Side-chain replacements in a minibinder against dephospho-CoA kinase

The target, dephospho-CoA kinase from Bacillaceae, had this sequence: MKYPIRKIALAGAARSGKDTIADHLVERYGFARFAFADEMKRLLHEIYRDVPKSPKPRRACQVFGEGLRNLDIPGARHIWINACMRQVDAHIWWHSEVDERGANVVITDLRTPLEYERLRAEGFTIIRIKAPSALRIARAQQAGDAFSLEDLTHETESYVDTFDAEYEIINDGTLDDLYTQVDEVIAKIKEAE

The starting design, a 63-residue minibinder, had this sequence: MKSFESMSESERKEYIREKMEEFAEKLIEEGKMTEEELKIFKKRFENIDDEEEAMRLVQIFLF

Structure prediction before any mutation:
Amino acid sequence: MKYPIRKIALAGAARSGKDTIADHLVERYGFARFAFADEMKRLLHEIYRDVPKSPKPRRACQVFGEGLRNLDIPGARHIWINACMRQVDAHIWWHSEVDERGANVVITDLRTPLEYERLRAEGFTIIRIKAPSALRIARAQQAGDAFSLEDLTHETESYVDTFDAEYEIINDGTLDDLYTQVDEVIAKIKEAE
Amino acid sequence: MKSFESMSESERKEYIREKMEEFAEKLIEEGKMTEEELKIFKKRFENIDDEEEAMRLVQIFLF
Repeated sequence: MKYPIRKIALAGAARSGKDTIADHLVERYGFARFAFADEMKRLLHEIYRDVPKSPKPRRACQVFGEGLRNLDIPGARHIWINACMRQVDAHIWWHSEVDERGANVVITDLRTPLEYERLRAEGFTIIRIKAPSALRIARAQQAGDAFSLEDLTHETESYVDTFDAEYEIINDGTLDDLYTQVDEVIAKIKEAE
Repeated sequence: MKSFESMSESERKEYIREKMEEFAEKLIEEGKMTEEELKIFKKRFENIDDEEEAMRLVQIFLF
């Protein structure tokens, strides 16, 4: 008997609580965590070995990632999306065909329409995450990230708010309130199978 | 059929090899891998014995 395959993507602005939700999915439900940016970051640090991973080299990641997507090479605009999907597909292959335990996958950094279109084509369930701007700013300061108010309120919210999502989580209360909402969404996903 | 978790190390190696061959055969049927690529793929997985290495190799041939 086959175990289920669950594919989830989190759509939320920076510091909306995506990492906290993903941690809960991993620890409670055995999800494997993926990000569209994973391969880009891996290559950046493999090539530029002296660049520290912390604090996150945000500007370098932006220039490196966009620069490679904009090369005059067929398929360049999809390289990070394709890399992420290959990693997801290999994980699903292992757990559906090799160890036959089923696979739970979460992608944590949905940001662009091109990523959204690919996730829809691949059958992902999208969960929207909302949090007040003041709370997101406080979390960025606590984590030591070099965010500006413009970064938190501008481009990321513009795209993410336009995506259709099957579920919504509102991160404006306690950690227990957040986990309860996550557990309720997962129960609904299981029920719909 | 014996569960993957209950297999010995040598049984796991052979089982992984069989599953990787099944993966490649599916790609050939779908026109996503040639017979020459299959030979290269089989050569590369002869010594693979863990999950992470298997998934990395599989990624090379996904499109």

The site was a target helix carrying Arg86, Gln87, Asp89, Ala90, Trp93, Trp94, Glu97, Val98 and Asp99, followed by a loop with Glu100 and Arg101. It offered two large aromatic rings with charged groups on either side. The binder covered it with its first and third helices and its N-terminal loop. All structures and binding outcomes described here were computed, not measured. Each trial was compared with the working design, meaning the best design up to that point.

Trial 1 made the replacement F23Y in the binder's first helix, and it was expected to enhance affinity. The old and new rings both lay against the target's Trp93, and no hydrogen bond to the target appeared for the added hydroxyl. The benefit may have been indirect, since the binder's Lys19 left Val98, settled against Trp93 and formed a salt bridge with Glu97. Tyr23 entered the working design.

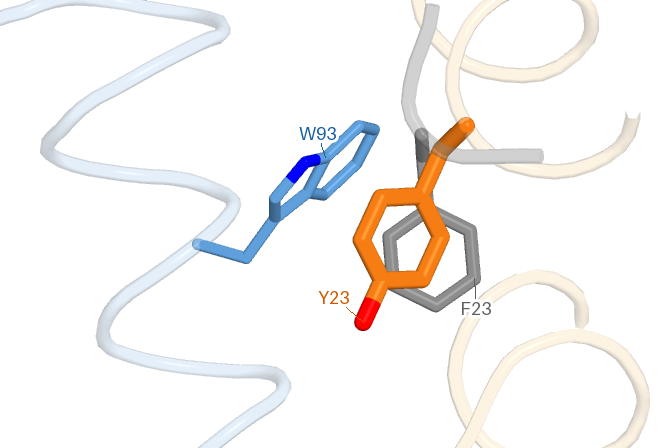
F23Y beside the target's Trp93, with the old side chain in gray, the new one in orange and target residues in blue. Only one of the repeated predictions is pictured each time, with dashes for its possible hydrogen bonds; some don't hold up in repeat predictions, and the text doesn't count them.

In trial 2, K19Y in the same helix was expected to reduce affinity sharply. Lysine had offered its hydrocarbon stem to the target's Trp93 and its positive tip to Glu97. Tyrosine is bulkier and cannot form that salt bridge, which may explain the loss, but the variant could not be placed reliably on the target, so its contacts were unknown. Lys19 stayed.

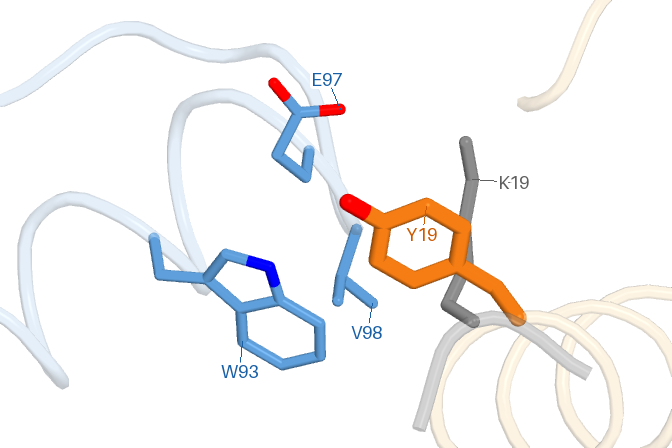
K19Y laid onto the earlier design's pose, near the target's Trp93, Glu97 and Val98.

Trial 3 tested Y23L, with an expected reduction in affinity. Leucine still touched the target's Trp93, but the binder's Lys19 moved back toward Val98 and lost its salt bridge. Of the three residues seen at position 23, only tyrosine came with that bridge, suggesting that it helped to arrange its neighbor. Tyr23 was kept.

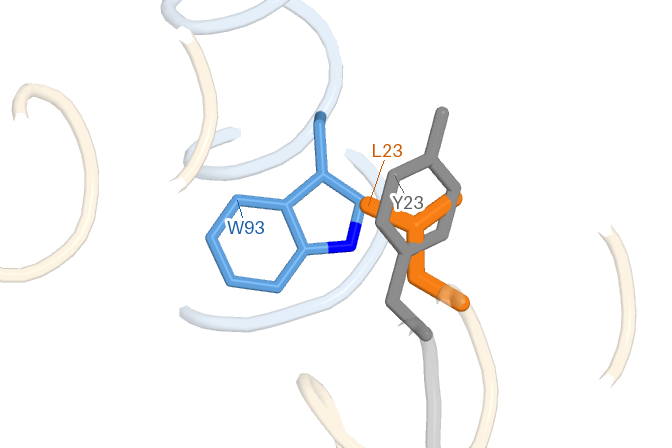
Y23L beside the target's Trp93.

E51R, in the binder's third helix, was expected to reduce affinity in trial 4. Glutamate had only grazed the target's Trp94, whereas arginine reached Asp99 and formed a salt bridge. The contacts did not explain the loss, although an exposed ion pair often gains little over the same charges in water. Glu51 remained.

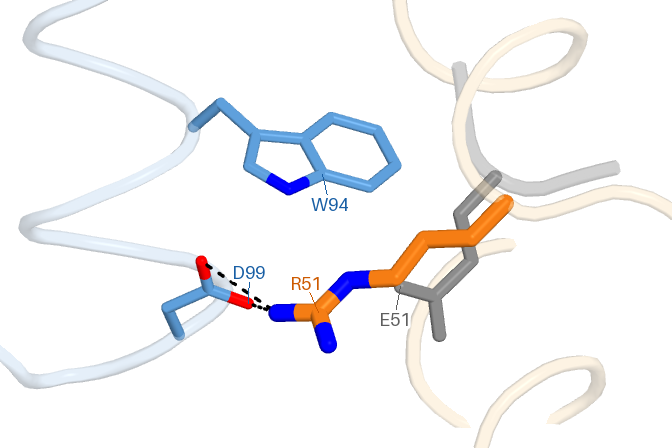
E51R near the target's Trp94 and Asp99.

Trial 5 changed the binder's C-terminal residue with F63H, and affinity was expected to fall. Phenylalanine had rested on the target's Asp89, Ala90 and Trp93. Histidine instead lay against Met85 and Arg86 and hydrogen-bonded to Arg118, while the pose shifted and the binder's Lys19 lost its salt bridge. The new polar contact apparently did not make up for leaving the original patch, and the replacement was dropped.

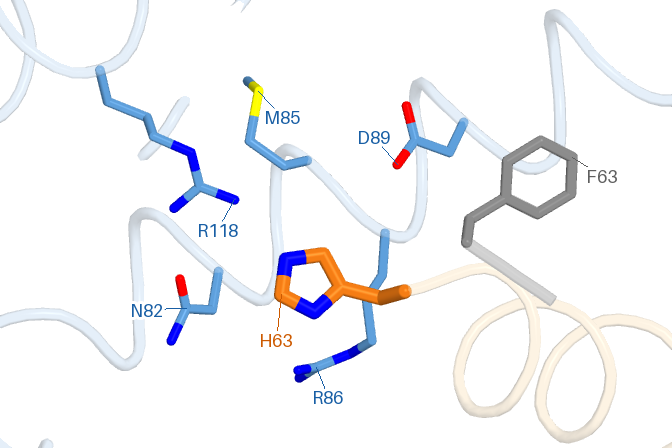
F63H with the old binder laid onto the new pose, among the target's Asn82, Met85, Arg86, Asp89 and Arg118.

Trial 6 tried F63L, which was expected to reduce affinity greatly. No dependable pose emerged, so leucine's contacts could not be read. Since leucine is also nonpolar, the result suggested that the patch around the target's Ala90 and Trp93 needed the size or flatness of a ring as well. Phe63 stayed.

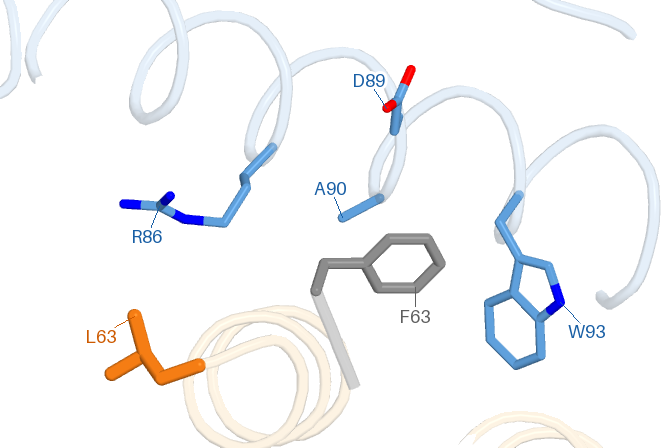
F63L laid onto the earlier design's pose, near the target's Arg86, Asp89, Ala90 and Trp93.

For F63Y, in trial 7, the expectation was reduced affinity. Tyrosine left the target's Ala90 and Trp93 for Asn82, Met85, Arg86 and Arg118, making hydrogen bonds to Asp89, Arg118 and the backbone of Met85 and Arg86. The binder's Lys19 also lost its hold on Trp93 and Glu97. As with histidine, a polar ring seemed to be drawn away from a more useful nonpolar contact, and Phe63 was retained.

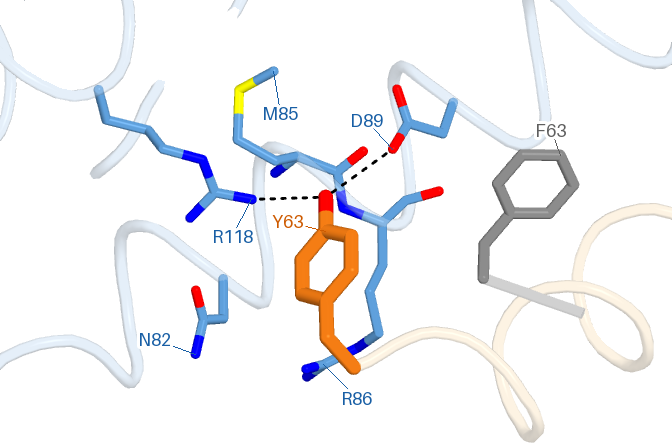
F63Y with the old binder laid onto the new pose, among the target's Asn82, Met85, Arg86, Asp89 and Arg118.

Trial 8 placed F4L in the binder's N-terminal loop and was expected to reduce affinity. Phenylalanine had covered the target's Val98 and Asp99, but the smaller leucine reached only Asp99. The binder's Lys19 moved onto Val98 and gave up its salt bridge, so the ring may have both covered the valine and supported nearby contacts. Phe4 was kept.

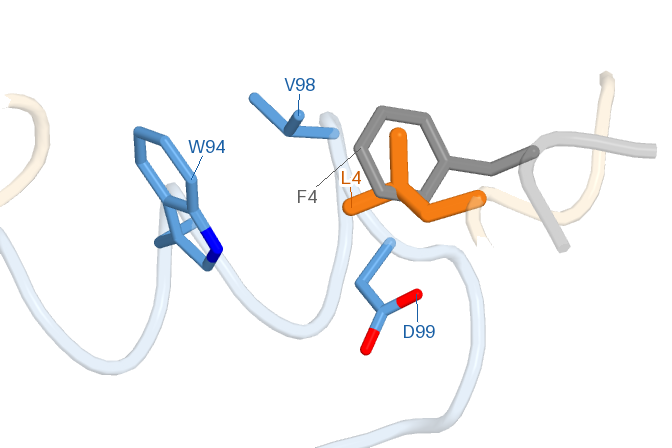
F4L near the target's Trp94, Val98 and Asp99.

In trial 9, a reduction in affinity was expected from M55L, in the binder's third helix. Both side chains lay against the target's Trp94, but the salt bridge from the binder's Lys19 to Glu97 disappeared. Branched leucine may have fitted the tryptophan less comfortably than a slender, flexible chain. It was not carried forward.

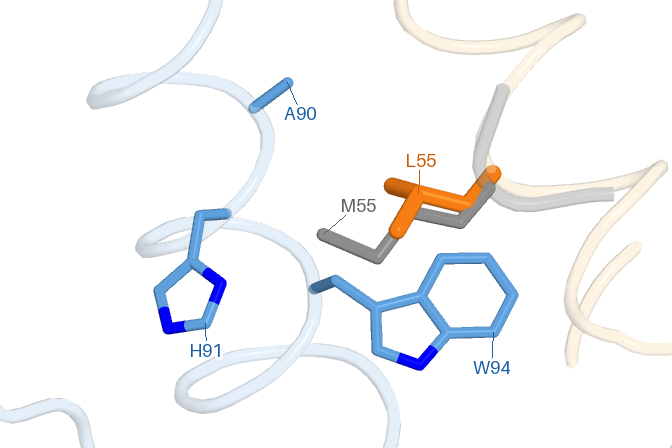
M55L near the target's Ala90, His91 and Trp94.

Trial 10 reversed a charge in the N-terminal loop with E5K, which was expected to reduce affinity. Glutamate had formed a salt bridge with the target's Arg101, and lysine put a positive charge beside that arginine instead. Trading attraction for repulsion was the likely cause, and Glu5 remained.

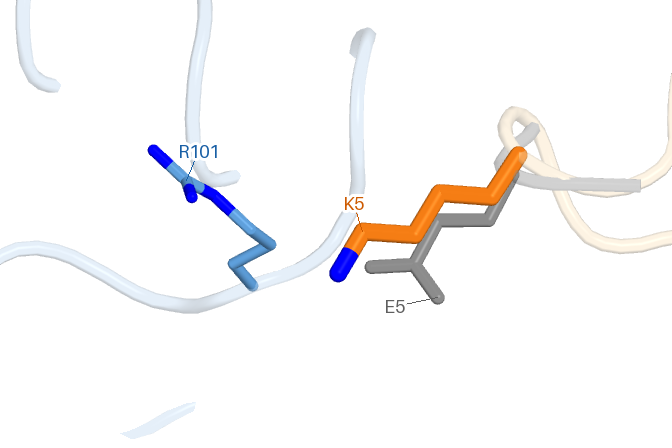
E5K beside the target's Arg101.

Trial 11 introduced M55Q, and affinity was expected to rise. Glutamine lay against the target's Trp94 just as methionine had, so the contacts alone did not explain the gain. Taken with the leucine result, it suggested that the position suited an unbranched stem, perhaps best with a polar tip that could remain hydrated. Gln55 joined the working design.

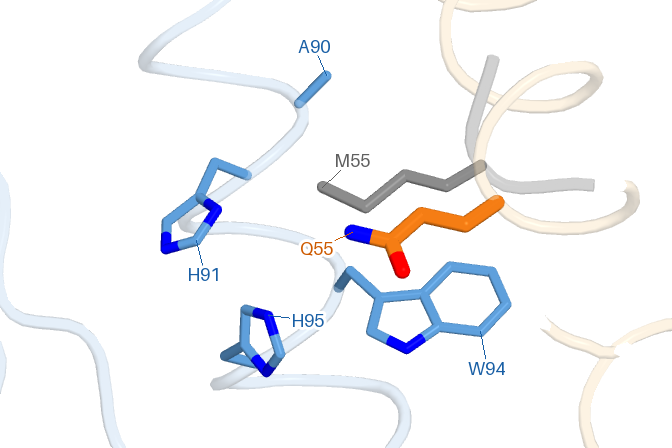
M55Q near the target's Ala90, His91, Trp94 and His95.

Trial 12 combined Y15K, Q59L and F61Y, which together were expected to enhance affinity. In the first helix, Tyr15 had rested on the target's Val98 and hydrogen-bonded to Glu100. Lysine formed a salt bridge with Glu100 and a hydrogen bond to the Val98 backbone, a natural match for this acidic region. In the third helix, Gln59 had touched Ala90, while leucine also spread against Arg86 and Gln87, whose stems offer nonpolar surface. Position 61 made no lasting target contact with either ring. No replacement was tested alone, so the credit could not be divided, and all three were carried forward.

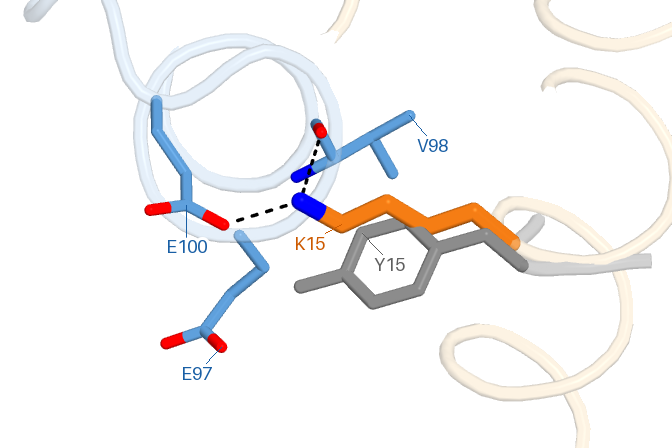
Y15K near the target's Glu97, Val98 and Glu100.

Trial 13 applied F63Y to this updated working design, where it was expected to reduce affinity severely. Tyrosine again abandoned the patch formed by the target's Asp89, Ala90 and Trp93, this time touching only Arg86, and the binder's Lys19 lost contact with Trp93. The absence of the earlier hydrogen bonds may have contributed to the larger penalty. Phe63 stayed.

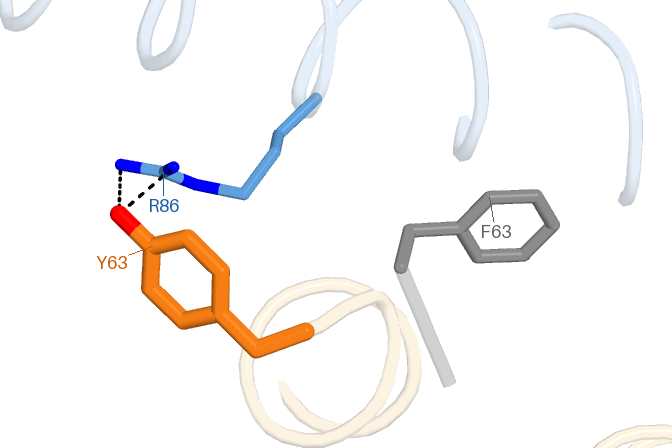
F63Y with the old binder laid onto the new pose, beside the target's Arg86.

Trial 14 grouped K26L in the first helix with F41M and F45L in the second, and expected affinity was essentially unchanged. None of these positions held a steady contact with the target before or after. Elsewhere, the binder's Lys15 and Met20 gained contact with Val98 and Trp93, respectively, while its Leu59 lost Ala90. The set was not adopted.

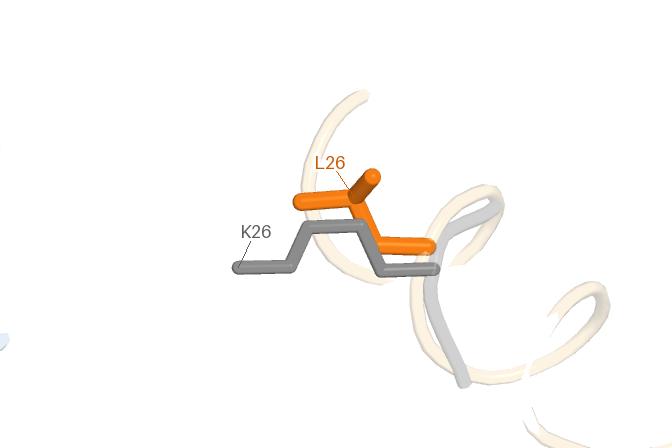
K26L, with no target residue close enough to be drawn.

With D50T in trial 15, affinity was expected to stay about the same. Neither aspartate nor threonine engaged the target from this binder loop, which probably explained why removing the charge mattered little. Asp50 was kept.

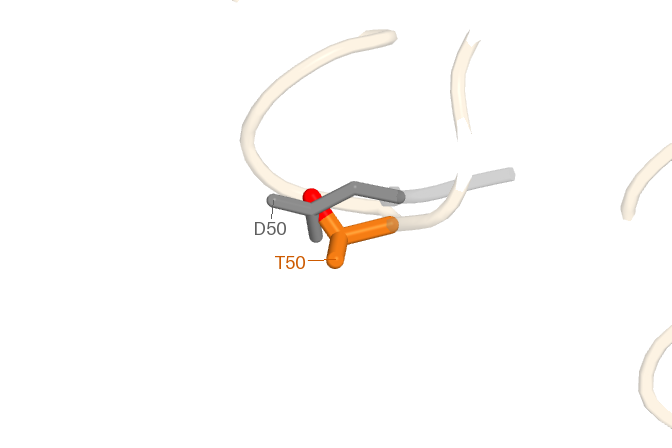
D50T, with no target residue near enough to show.

Trial 16 made D49E in the same loop, with no appreciable change in expected affinity. The replacement preserved the charge and lengthened the side chain, which still found no lasting partner on the target. Asp49 remained.

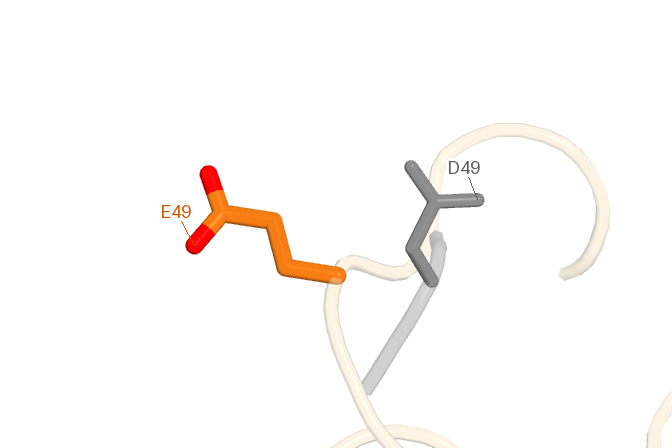
D49E, with no target residue within drawing range.

In trial 17, E9P was expected to leave affinity much as it was. Neither residue made steady contact with the target. Proline often disrupts helices, but it was probably tolerated here because it sat near the start of the first helix, where its missing backbone hydrogen costs little. Glu9 stayed.

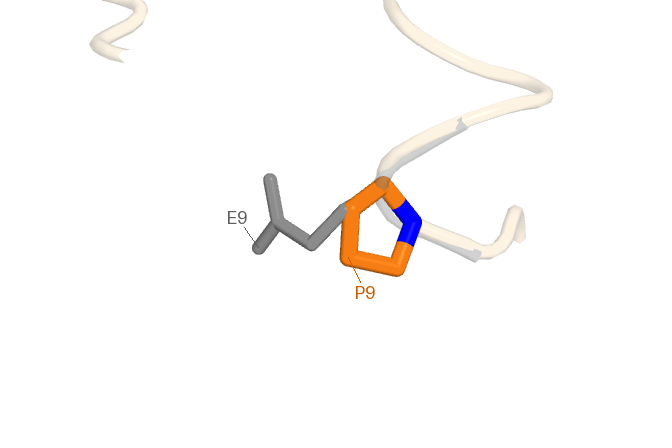
E9P, with no target residue close enough to appear.

Trial 18 tested E51L in the third helix, and little difference in affinity was expected. Glutamate lay against the target's Trp94 in this working design, whereas leucine only brushed it. A more hydrophobic side chain apparently had little surface to bury here, and Glu51 was retained.

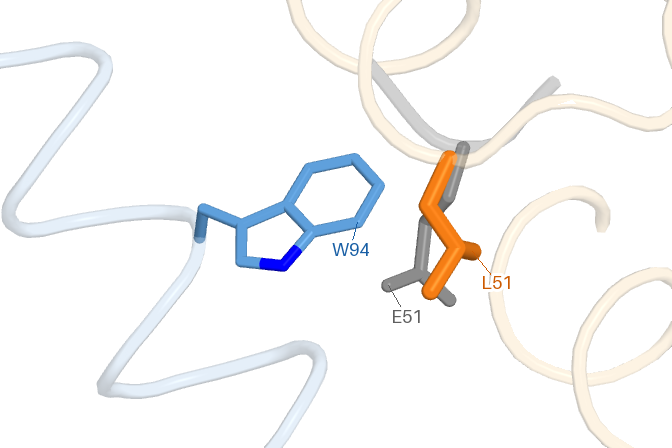
E51L beside the target's Trp94.

The best design overall was the one from trial 12, carrying Y15K, F23Y, M55Q, Q59L and F61Y. It had a confidently predicted interface and was expected to have much higher affinity than the starting design.

Its sequence was: MKSFESMSESERKEKIREKMEEYAEKLIEEGKMTEEELKIFKKRFENIDDEEEAQRLVLIYLF

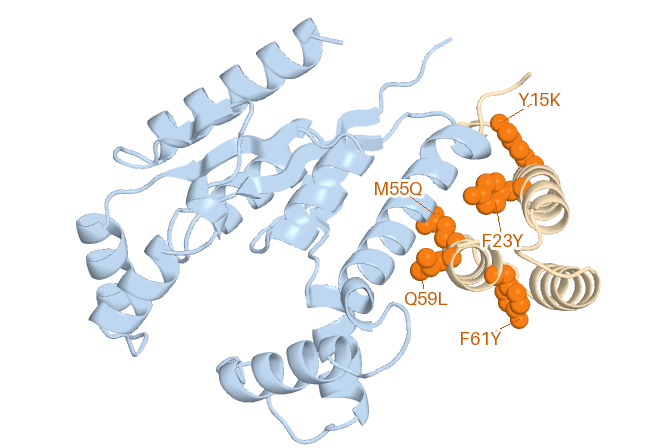
The whole final complex, with the target in pale blue, the binder in pale orange and side chains that differ from the start as orange spheres.

The predictions favored a binder that covered the target's two tryptophans and matched the charges beside them. Around Trp93, they favored tyrosine at binder position 23, phenylalanine at 63, and lysine at 19, whose salt bridge to Glu97 vanished in several weaker variants. Against Trp94, glutamine at 55 was preferred to methionine or leucine. The binder's Ile16 and Ala54 also met Trp94, and its Val58 met Trp93, but none was varied. Toward the target's loop, the predictions favored phenylalanine at 4 over Val98 and an acidic residue at 5 opposite Arg101. Lysine at 15 facing Glu100 and leucine at 59 against Arg86, Gln87 and Ala90 were supported only as part of a group.

The predictions disfavored leucine in place of the rings at 4, 23 and 63, polar rings at 63, tyrosine at 19, and a positive charge at 5 or 51. New hydrogen bonds or salt bridges did not by themselves raise expected affinity, and replacements confined to positions away from the target made little difference.